An asparagine set just beyond a pair of phenylalanines on a helix gives this site a polar point beside a greasy patch. Nearby strands carry acidic and aromatic side chains. The target is a YCII-related domain-containing protein from Gammaproteobacteria, possibly one domain of it, and the binder is a nanobody.

Target sequence: MKYMLLIYNNPEQQPAYGTPEFETMMAGFFAANEKMKSDGVLVDGESLKEPQTATSVRIKAGKTETMDGPFAETREYLGGYYVVDVPDEESAIKYAEMIPSATFGTIEVRAMMDYNPAG

Starting nanobody: QVQLVESGGGSVQAGGSLRLSCAASGQTSSIDVYGWFRQAPGKEREGVAALKTRRGRTYYADSVKGRFTVSLDNAKNTVYLQMNSLKPEDTALYYCAAVNLVIFDPLEPEVYNYWGQGTQVTVSA

Folding the sequences together gives this model.
């Protein structure tokens, strides 16, 4: 089954570039990436730019409205994702725990829709 | 243990084309992203184009979109940068880079682990 590991970052807790904490975080990302690859479960991954670069769009009464920034006003903003192919949610959670953002933010684990079950 | 060697640089008139090559050797099966970067004298190194190996997605700096194309020949472990409609401001030392990580901005140089020595591109007005 494929699971999406949604990476939510807390800007207040994100290690700053050039600090030892940043280097430790990056080492954790490299280790998680290597573990998912060596186990053969890594399907995909992408990063997003900072949330202040986002534009939110909606249609209200037939008119397009745009707003600077992400739609959700939260302490944690979507920063990227992995897709993993694993037997169950428990397995997906184990990989999520390896991602440094589980410490500095949150990893949301969600099963992906399977449109071709059994083959 | 990845080594990258660029080639194909040279001098060309504005409006011309060049094709850069980056031959990868060593543990190339572990590479998640290849990137092309450039540095003009007195300027910071900047991202030009990148390619994620898993699904072949490509990324381009706004300054080169529509003019440059990055591609990968998996059989030869060689990444190409086709540069068309070259401008004098494209003059720079061009570097190939690689990284074993899928979560990052592919045009940001700081995350890349492996770097080539660079190949010079000079575009005359």
């Amino acid at each position: 089954m494929k699971y999406m590991l949604l990476i939510y970052n807390n800007p207040e807790q994100q290690p700053a570039y050039g600090t030892p904490e940043f280097e430790t975080m990056m080492a954790g990302f490299f280790a998680a990436n290597e573990k998912m690859k060596s186990d053969g479960v890594l399907v995909d991954g992408e990063s997003l730019k900072e949330p202040q670069t986002a534009t939110s769009v909606r249609i209200k009464a037939g008119k397009t409205e745009t707003m600077d920034g992400p739609f959700a006003e939260t302490r944690e903003y979507l920063g990227g994702y992995y897709v993993v192919d694993v037997p169950d949610e428990e397995s997906a959670i184990k990989y999520a725990e390896m991602i440094p953002s589980a410490t500095f933010g949150t990893i949301e684990v969600r099963a992906m829709m399977d449109y071709n079950p059994a083959g | 243990q990845v080594q990258l060697v660029e080639s194909g640089g040279g001098s060309v008139q504005a409006g011309g084309s060049l094709r850069l090559s980056c031959a990868a050797s060593g543990q190339t099966s572990s590479i998640d992203v290849y990137g092309w970067f450039r540095q003009a004298p007195g300027k910071e190194r900047e991202g030009v184009a990148a390619l994620k190996t898993r699904r072949g997605r490509t990324y381009y700096a706004d300054s080169v979109k529509g003019r440059f194309t990055v591609s990968l020949d998996n059989a030869k472990n060689t990444v190409y940068l086709q540069m068309n409609s070259l401008k004098p401001e494209d003059t720079a030392l061009y570097y190939c880079a690689a990284v074993n990580l899928v979560i990052f901005d592919p045009l940001e140089p700081e995350v890349y682990n492996y770097w080539g020595q660079g190949t010079q591109v000079t575009v005359s007005a």

All structures and outcomes here come from a model, and experiments might show something different. Numbering runs sequentially along each chain and follows no antibody scheme. Every mutation is in the binder, and each trial is compared with the reference, the best design so far, which begins as the starting nanobody.

Q: What happens with D32Y in CDR1 and L101I in CDR3?

A: Predicted binding is much weaker, and the model cannot place the variant reliably. In the reference, D32 hydrogen-bonds to target N33, the helix asparagine, and forms a salt bridge with target K37. L101 rests against target F29, F30 and N33. Tyrosine removes the charge and isoleucine branches closer to the backbone, so either could be responsible.

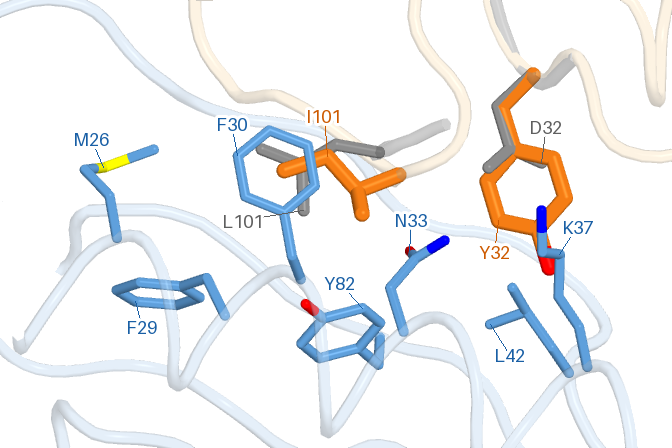
L101I and D32Y, laid onto the reference pose near target F29, F30, N33 and K37, with old side chains gray, new ones orange and target residues blue. Here and below, any dashes link polar atoms that lie close in one sampled model; the description keeps to bonds found in a majority of the models.

Q: How do N100A and N113W, both in CDR3, fare?

A: The pair comes out behind in the prediction. A100 keeps the backbone hydrogen bond to target N33, W113 touches target F30 as asparagine did, and binder F104 gains contact with target F29. These contacts do not explain the decline.

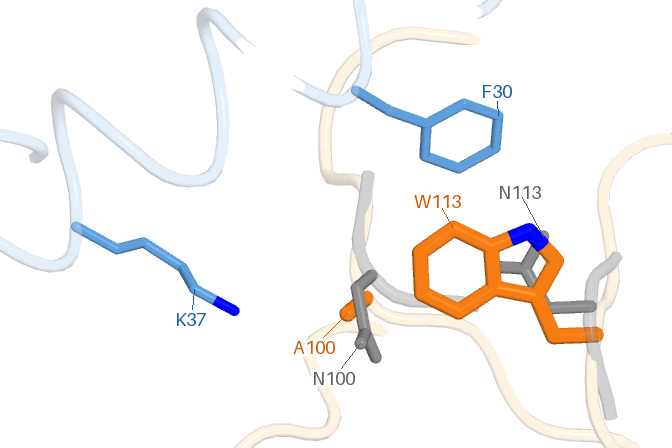
N100A and N113W with target F30 and K37.

Q: What about R54K in CDR2 together with L101P?

A: This variant falls far behind in the prediction, with no dependable pose. R54 normally hydrogen-bonds to the backbone of target L42 and lies against L42 and V43. Lysine keeps its charge, whereas proline removes leucine's reach toward the target phenylalanines and constrains the loop, making it the likelier suspect.

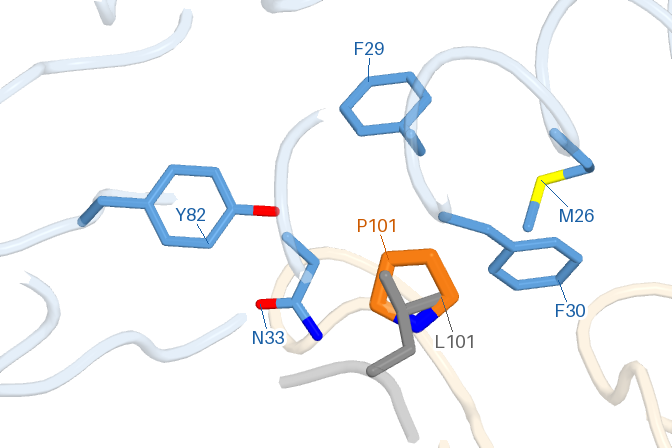
L101P with target F29, F30 and N33.

Q: What follows from N100I and F104S in CDR3?

A: Predicted binding is far weaker, and the binder's placement is uncertain. The original residues both bond through their backbones, N100 to target N33 and F104 to target S47. Such bonds can survive a substitution in principle, so the new side chains may be disturbing the loop shape that presents them.

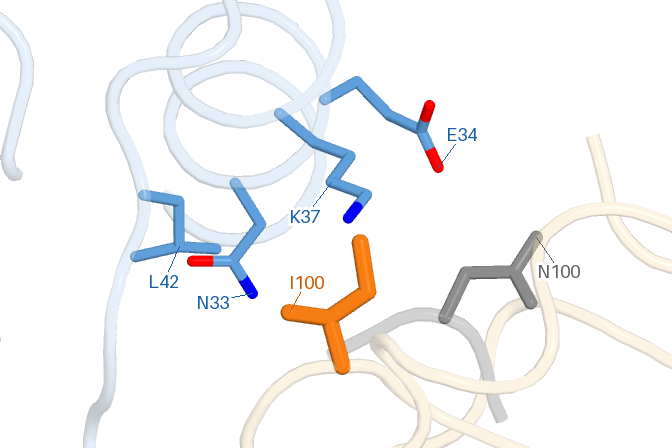
N100I with target N33, E34, K37 and L42.

Q: How does R57Y in CDR2 combine with V102M in CDR3?

A: The prediction puts the combination well behind. R57 forms salt bridges with target D44 and E46, while neutral Y57 only grazes E46. M102 keeps valine's backbone bond to target N33 and its contacts with L42 and G45, but trades Y82 for D44. Binder R54 also stops resting on target L42. Both lost charge pairing and poorer fit are plausible causes.

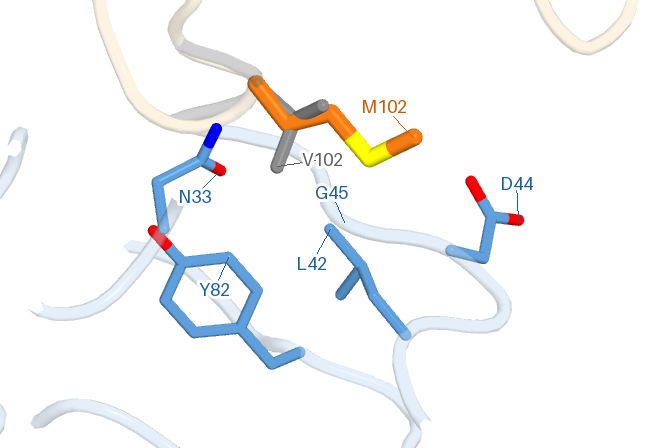
V102M with target N33, L42, D44, G45 and Y82.

Q: What do R54K and V102F do together?

A: They leave predicted binding much weaker. K54 retains the bond to the target L42 backbone but otherwise rests only on V43. Like methionine, F102 reaches target D44 and loses Y82, and binder I103 leaves target I7. The repeated loss suggests that long or bulky side chains at 102 sit poorly against the target tyrosine.

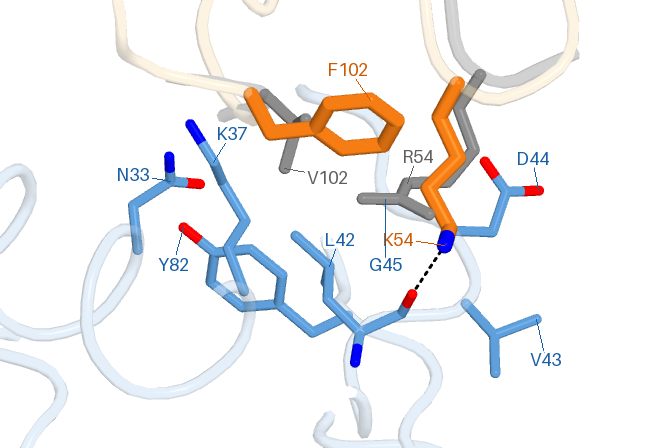
V102F and R54K with target L42, V43, D44, G45 and Y82.

Q: What is the result of R54P with L101V?

A: In the prediction it trails by a wide margin, and no trustworthy complex emerges. Proline cannot supply arginine's hydrogen bond to target L42. Valine is shorter than leucine and may not span target F29 and F30. The two effects cannot be separated.

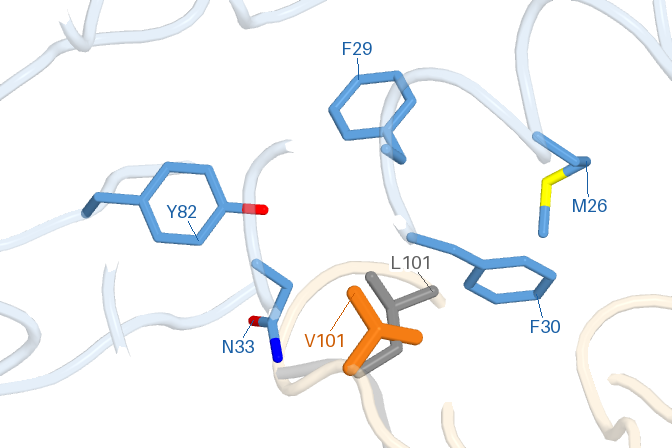
L101V with target F29, F30 and N33.

Q: How do L101I and F104L perform?

A: Predicted binding is again much weaker, without a reliable pose. Both CDR3 positions stay hydrophobic: 101, which faces the target phenylalanines, and 104, whose backbone bonds to target S47. Greasiness alone therefore seems insufficient, and side-chain shape probably matters.

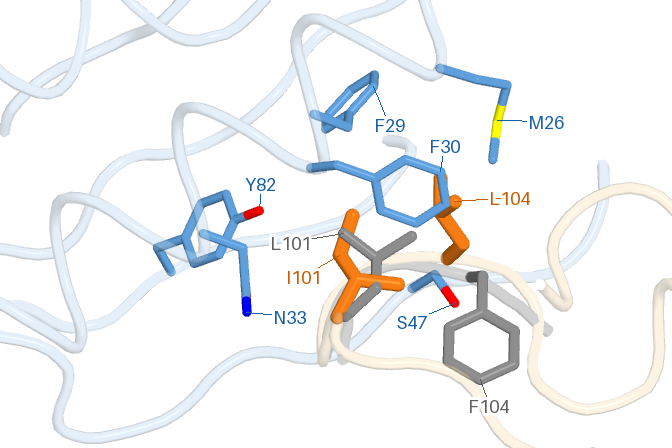
L101I and F104L with target M26, F29, F30 and S47.

Q: What comes of S30I in CDR1 with L101T?

A: The variant comes out far behind in the prediction, and its position on the target is unresolved. Binder S30 contacts target K37 through a backbone hydrogen bond, which isoleucine could in principle keep. Threonine brings a short, partly polar side chain to the spot beside target F29 and F30, probably a poor match for their rings.

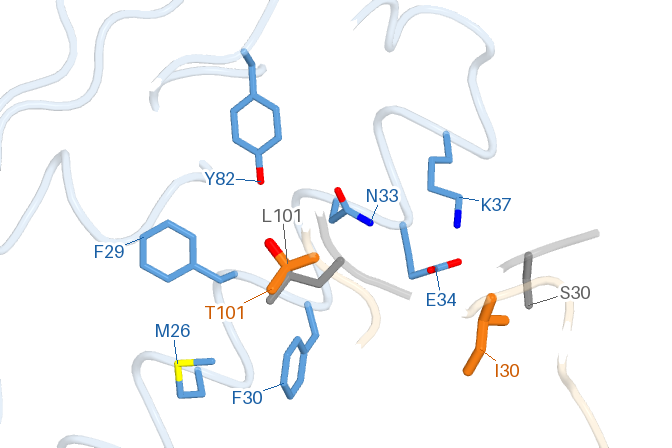
L101T and S30I with target F29, F30, N33 and K37.

Q: Where do I103V and D105V in CDR3 leave the design?

A: They leave it behind in the prediction. V103 keeps isoleucine's contacts with target I7, G45, E46 and Y82 and adds S47. D105 only brushes target S47 and K49, whereas V105 makes a backbone bond to S47. The contacts offer no clear reason for the setback, though the smaller valine may fill the space at 103 less well.

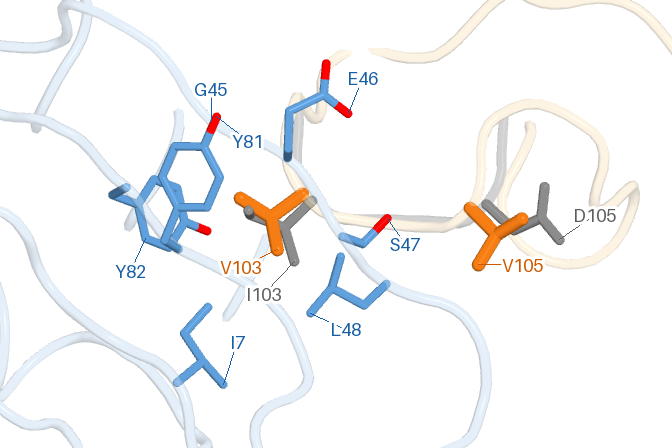
I103V and D105V with target I7, G45, E46, S47 and Y82.

Q: What changes with R57K in CDR2 and V111H in CDR3?

A: Predicted binding is weaker. K57 keeps the salt bridge to target E46 but loses the one to D44, perhaps because lysine lacks arginine's broad charged tip. H111 touches target M26 as valine did, although its polar ring may suit methionine less.

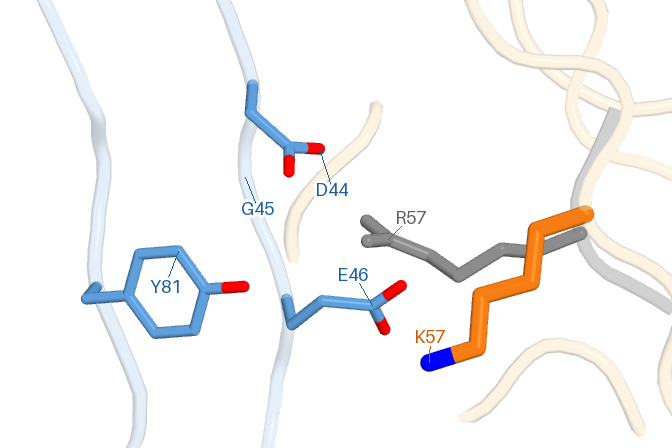
R57K with target D44 and E46.

Q: What is the effect of R54H and R55N in CDR2?

A: Predicted binding is stronger, and this variant becomes the reference. H54 gives up arginine's contacts with target L42 and V43 and hydrogen-bonds to D44 instead. N55 hardly reaches target D44, where R55 had a salt bridge. That bridge is evidently dispensable here. A compact hydrogen-bonding partner and less crowding of positive charges may suit this strand, but neither mutation is tested alone.

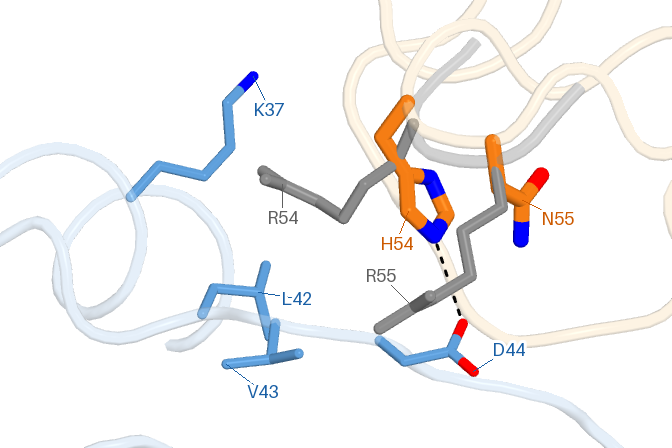
R54H and R55N with target L42, V43 and D44.

Q: How do V99L and V102I in CDR3 compare with the new reference?

A: They come out ahead in the prediction, and both are carried forward into the reference. L99 lies against target F30, as valine did. I102 keeps the backbone bond to target N33 and the contacts with L42 and Y82, while adding D44 and G45. Binder I103 loses touch with target I7. Unlike methionine or phenylalanine, isoleucine keeps valine's branching and stays on the target tyrosine, which may explain the gain, though L99 could contribute too.

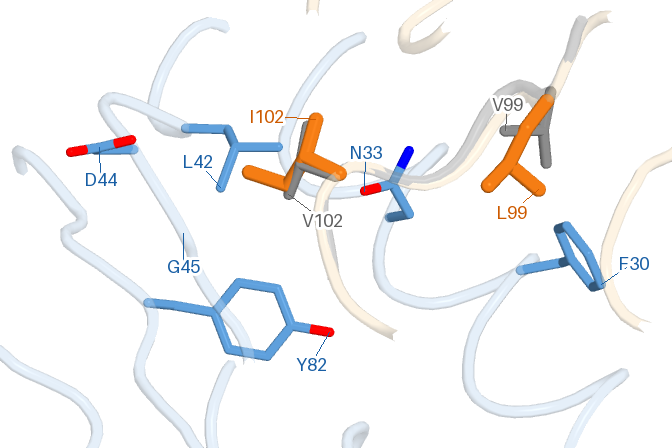
V102I and V99L with target F30, L42, D44, G45 and Y82.

Q: What happens with D32N in CDR1 and Y59F in CDR2?

A: The result is weaker predicted binding. N32 still hydrogen-bonds to target N33 but loses the salt bridge and close contact with K37. Without its hydroxyl, F59 cannot bond to target E46. Binder S29 gains a backbone bond to target K37, which apparently does not make up for these polar losses.

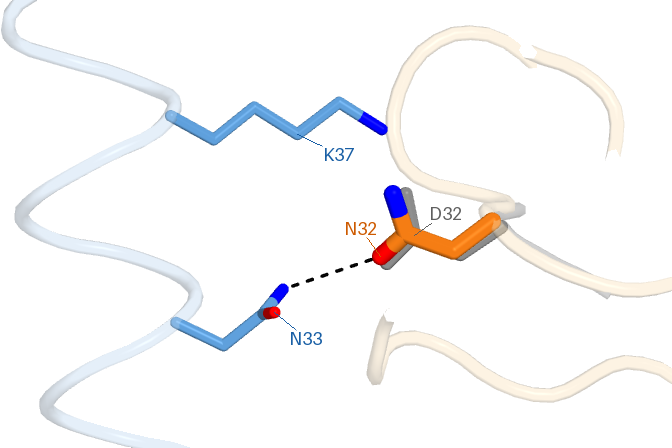
D32N with target N33 and K37.

Q: What about K52E in CDR2 paired with F104R?

A: The pair lands far behind in the prediction, with no credible pose. K52 bonds to the backbone of target G45 and forms a salt bridge with E46, so glutamate would likely be repelled. In the current reference, F104 lies against target M26 and F29, an unwelcoming setting for arginine's charge.

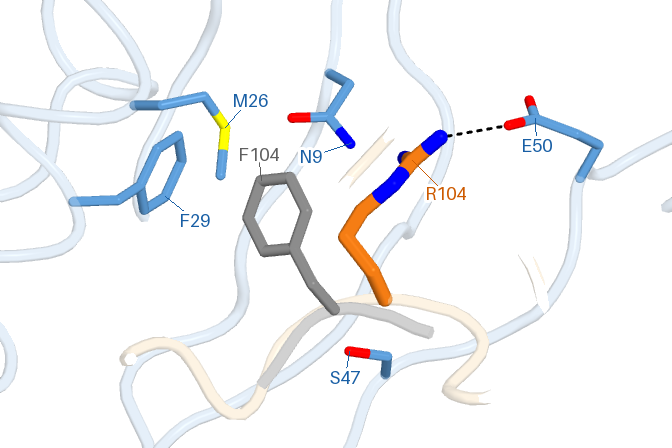
F104R with target M26, F29 and S47.

Q: How do F104L and V111A fare?

A: Predicted binding is weaker. L104 retains the backbone bond to target S47 and contact with M26 but no longer meets F29, suggesting that the aromatic ring is useful. V111 only skims target M26 and F30, and alanine skims just F30. Since F104L holds a pose here, L101I looks the likelier cause of their earlier joint result, although the reference has since changed.

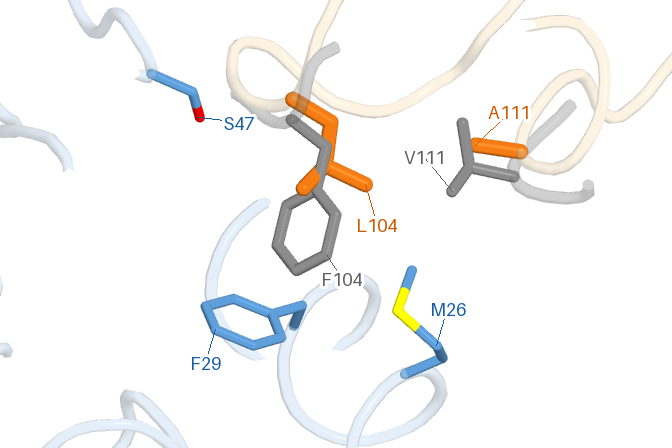
F104L and V111A with target M26, F29 and S47.

Q: What do D32E and L101M bring?

A: They bring much weaker predicted binding. E32 preserves aspartate's links to target N33 and K37. M101 still touches target F29 and F30 but shifts from N33 to M26. Nearby, binder L99 loses target F30, and binder N100 touches that ring while losing its backbone bond to target N33. The backbone bond to target K37 passes from binder S30 to S29. The longer side chains may be nudging both loops out of place.

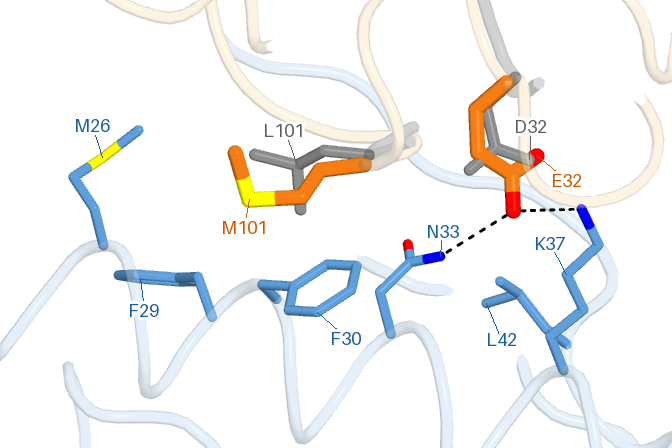
L101M and D32E with target M26, F29, F30, N33 and K37.

Q: What is the outcome of D32Q with K52E?

A: This variant comes out far behind in the prediction and cannot be positioned with confidence. Glutamine removes the charge that pairs with target K37, while glutamate puts a negative charge opposite target E46. Disrupting both salt bridges is a plausible cause.

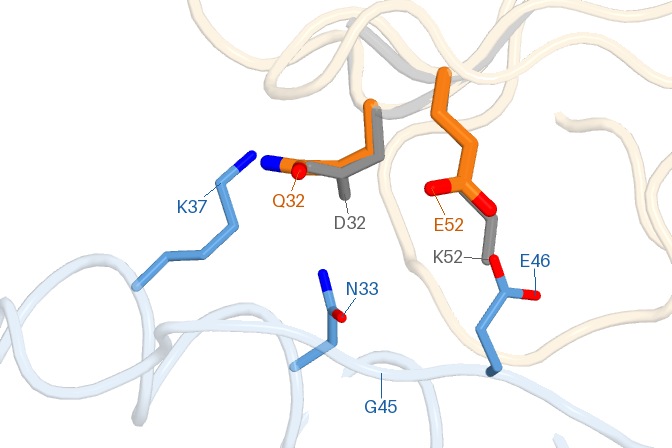
D32Q and K52E, laid onto the reference pose near target N33, K37, G45 and E46.

The best design overall carries R54H, R55N, V99L and V102I. Its predicted binding is much stronger than that of the starting nanobody, and its interface is modelled with confidence.

Final nanobody: QVQLVESGGGSVQAGGSLRLSCAASGQTSSIDVYGWFRQAPGKEREGVAALKTHNGRTYYADSVKGRFTVSLDNAKNTVYLQMNSLKPEDTALYYCAALNLIIFDPLEPEVYNYWGQGTQVTVSA

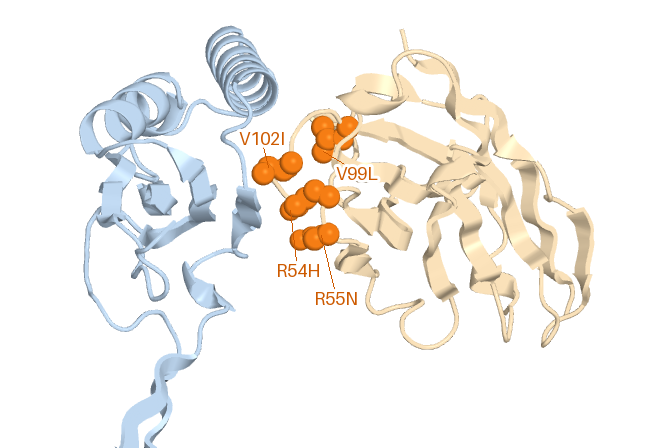
The whole final complex, with the target pale blue, the binder pale orange and the side chains that differ from the start as orange spheres.

The predictions favor a closely fitted, hydrophobic CDR3 with polar anchors on either side, though paired mutations leave individual contributions uncertain. Binder L101 covers target F29 and F30, and every variant replacing it falls far behind in the prediction. Position 102 suits a compact, branched side chain, such as isoleucine, that stays on target Y82. Binder L99 meets target F30, I103 lies across the helix and strands, and an aromatic F104 reaches target M26 and F29. The backbones of binder 100, 102 and 104 secure this loop to target N33 and S47.

Around that core, the predictions favor aspartate at binder 32 for target N33 and K37. Target E46 is best met by binder K52, R57 and the hydroxyl of Y59, while binder H54, alongside N55, serves target D44. They disfavor replacing L101, putting long or bulky residues at 102, giving up the ring at 104, lengthening or neutralizing D32, and placing a negative charge at 52.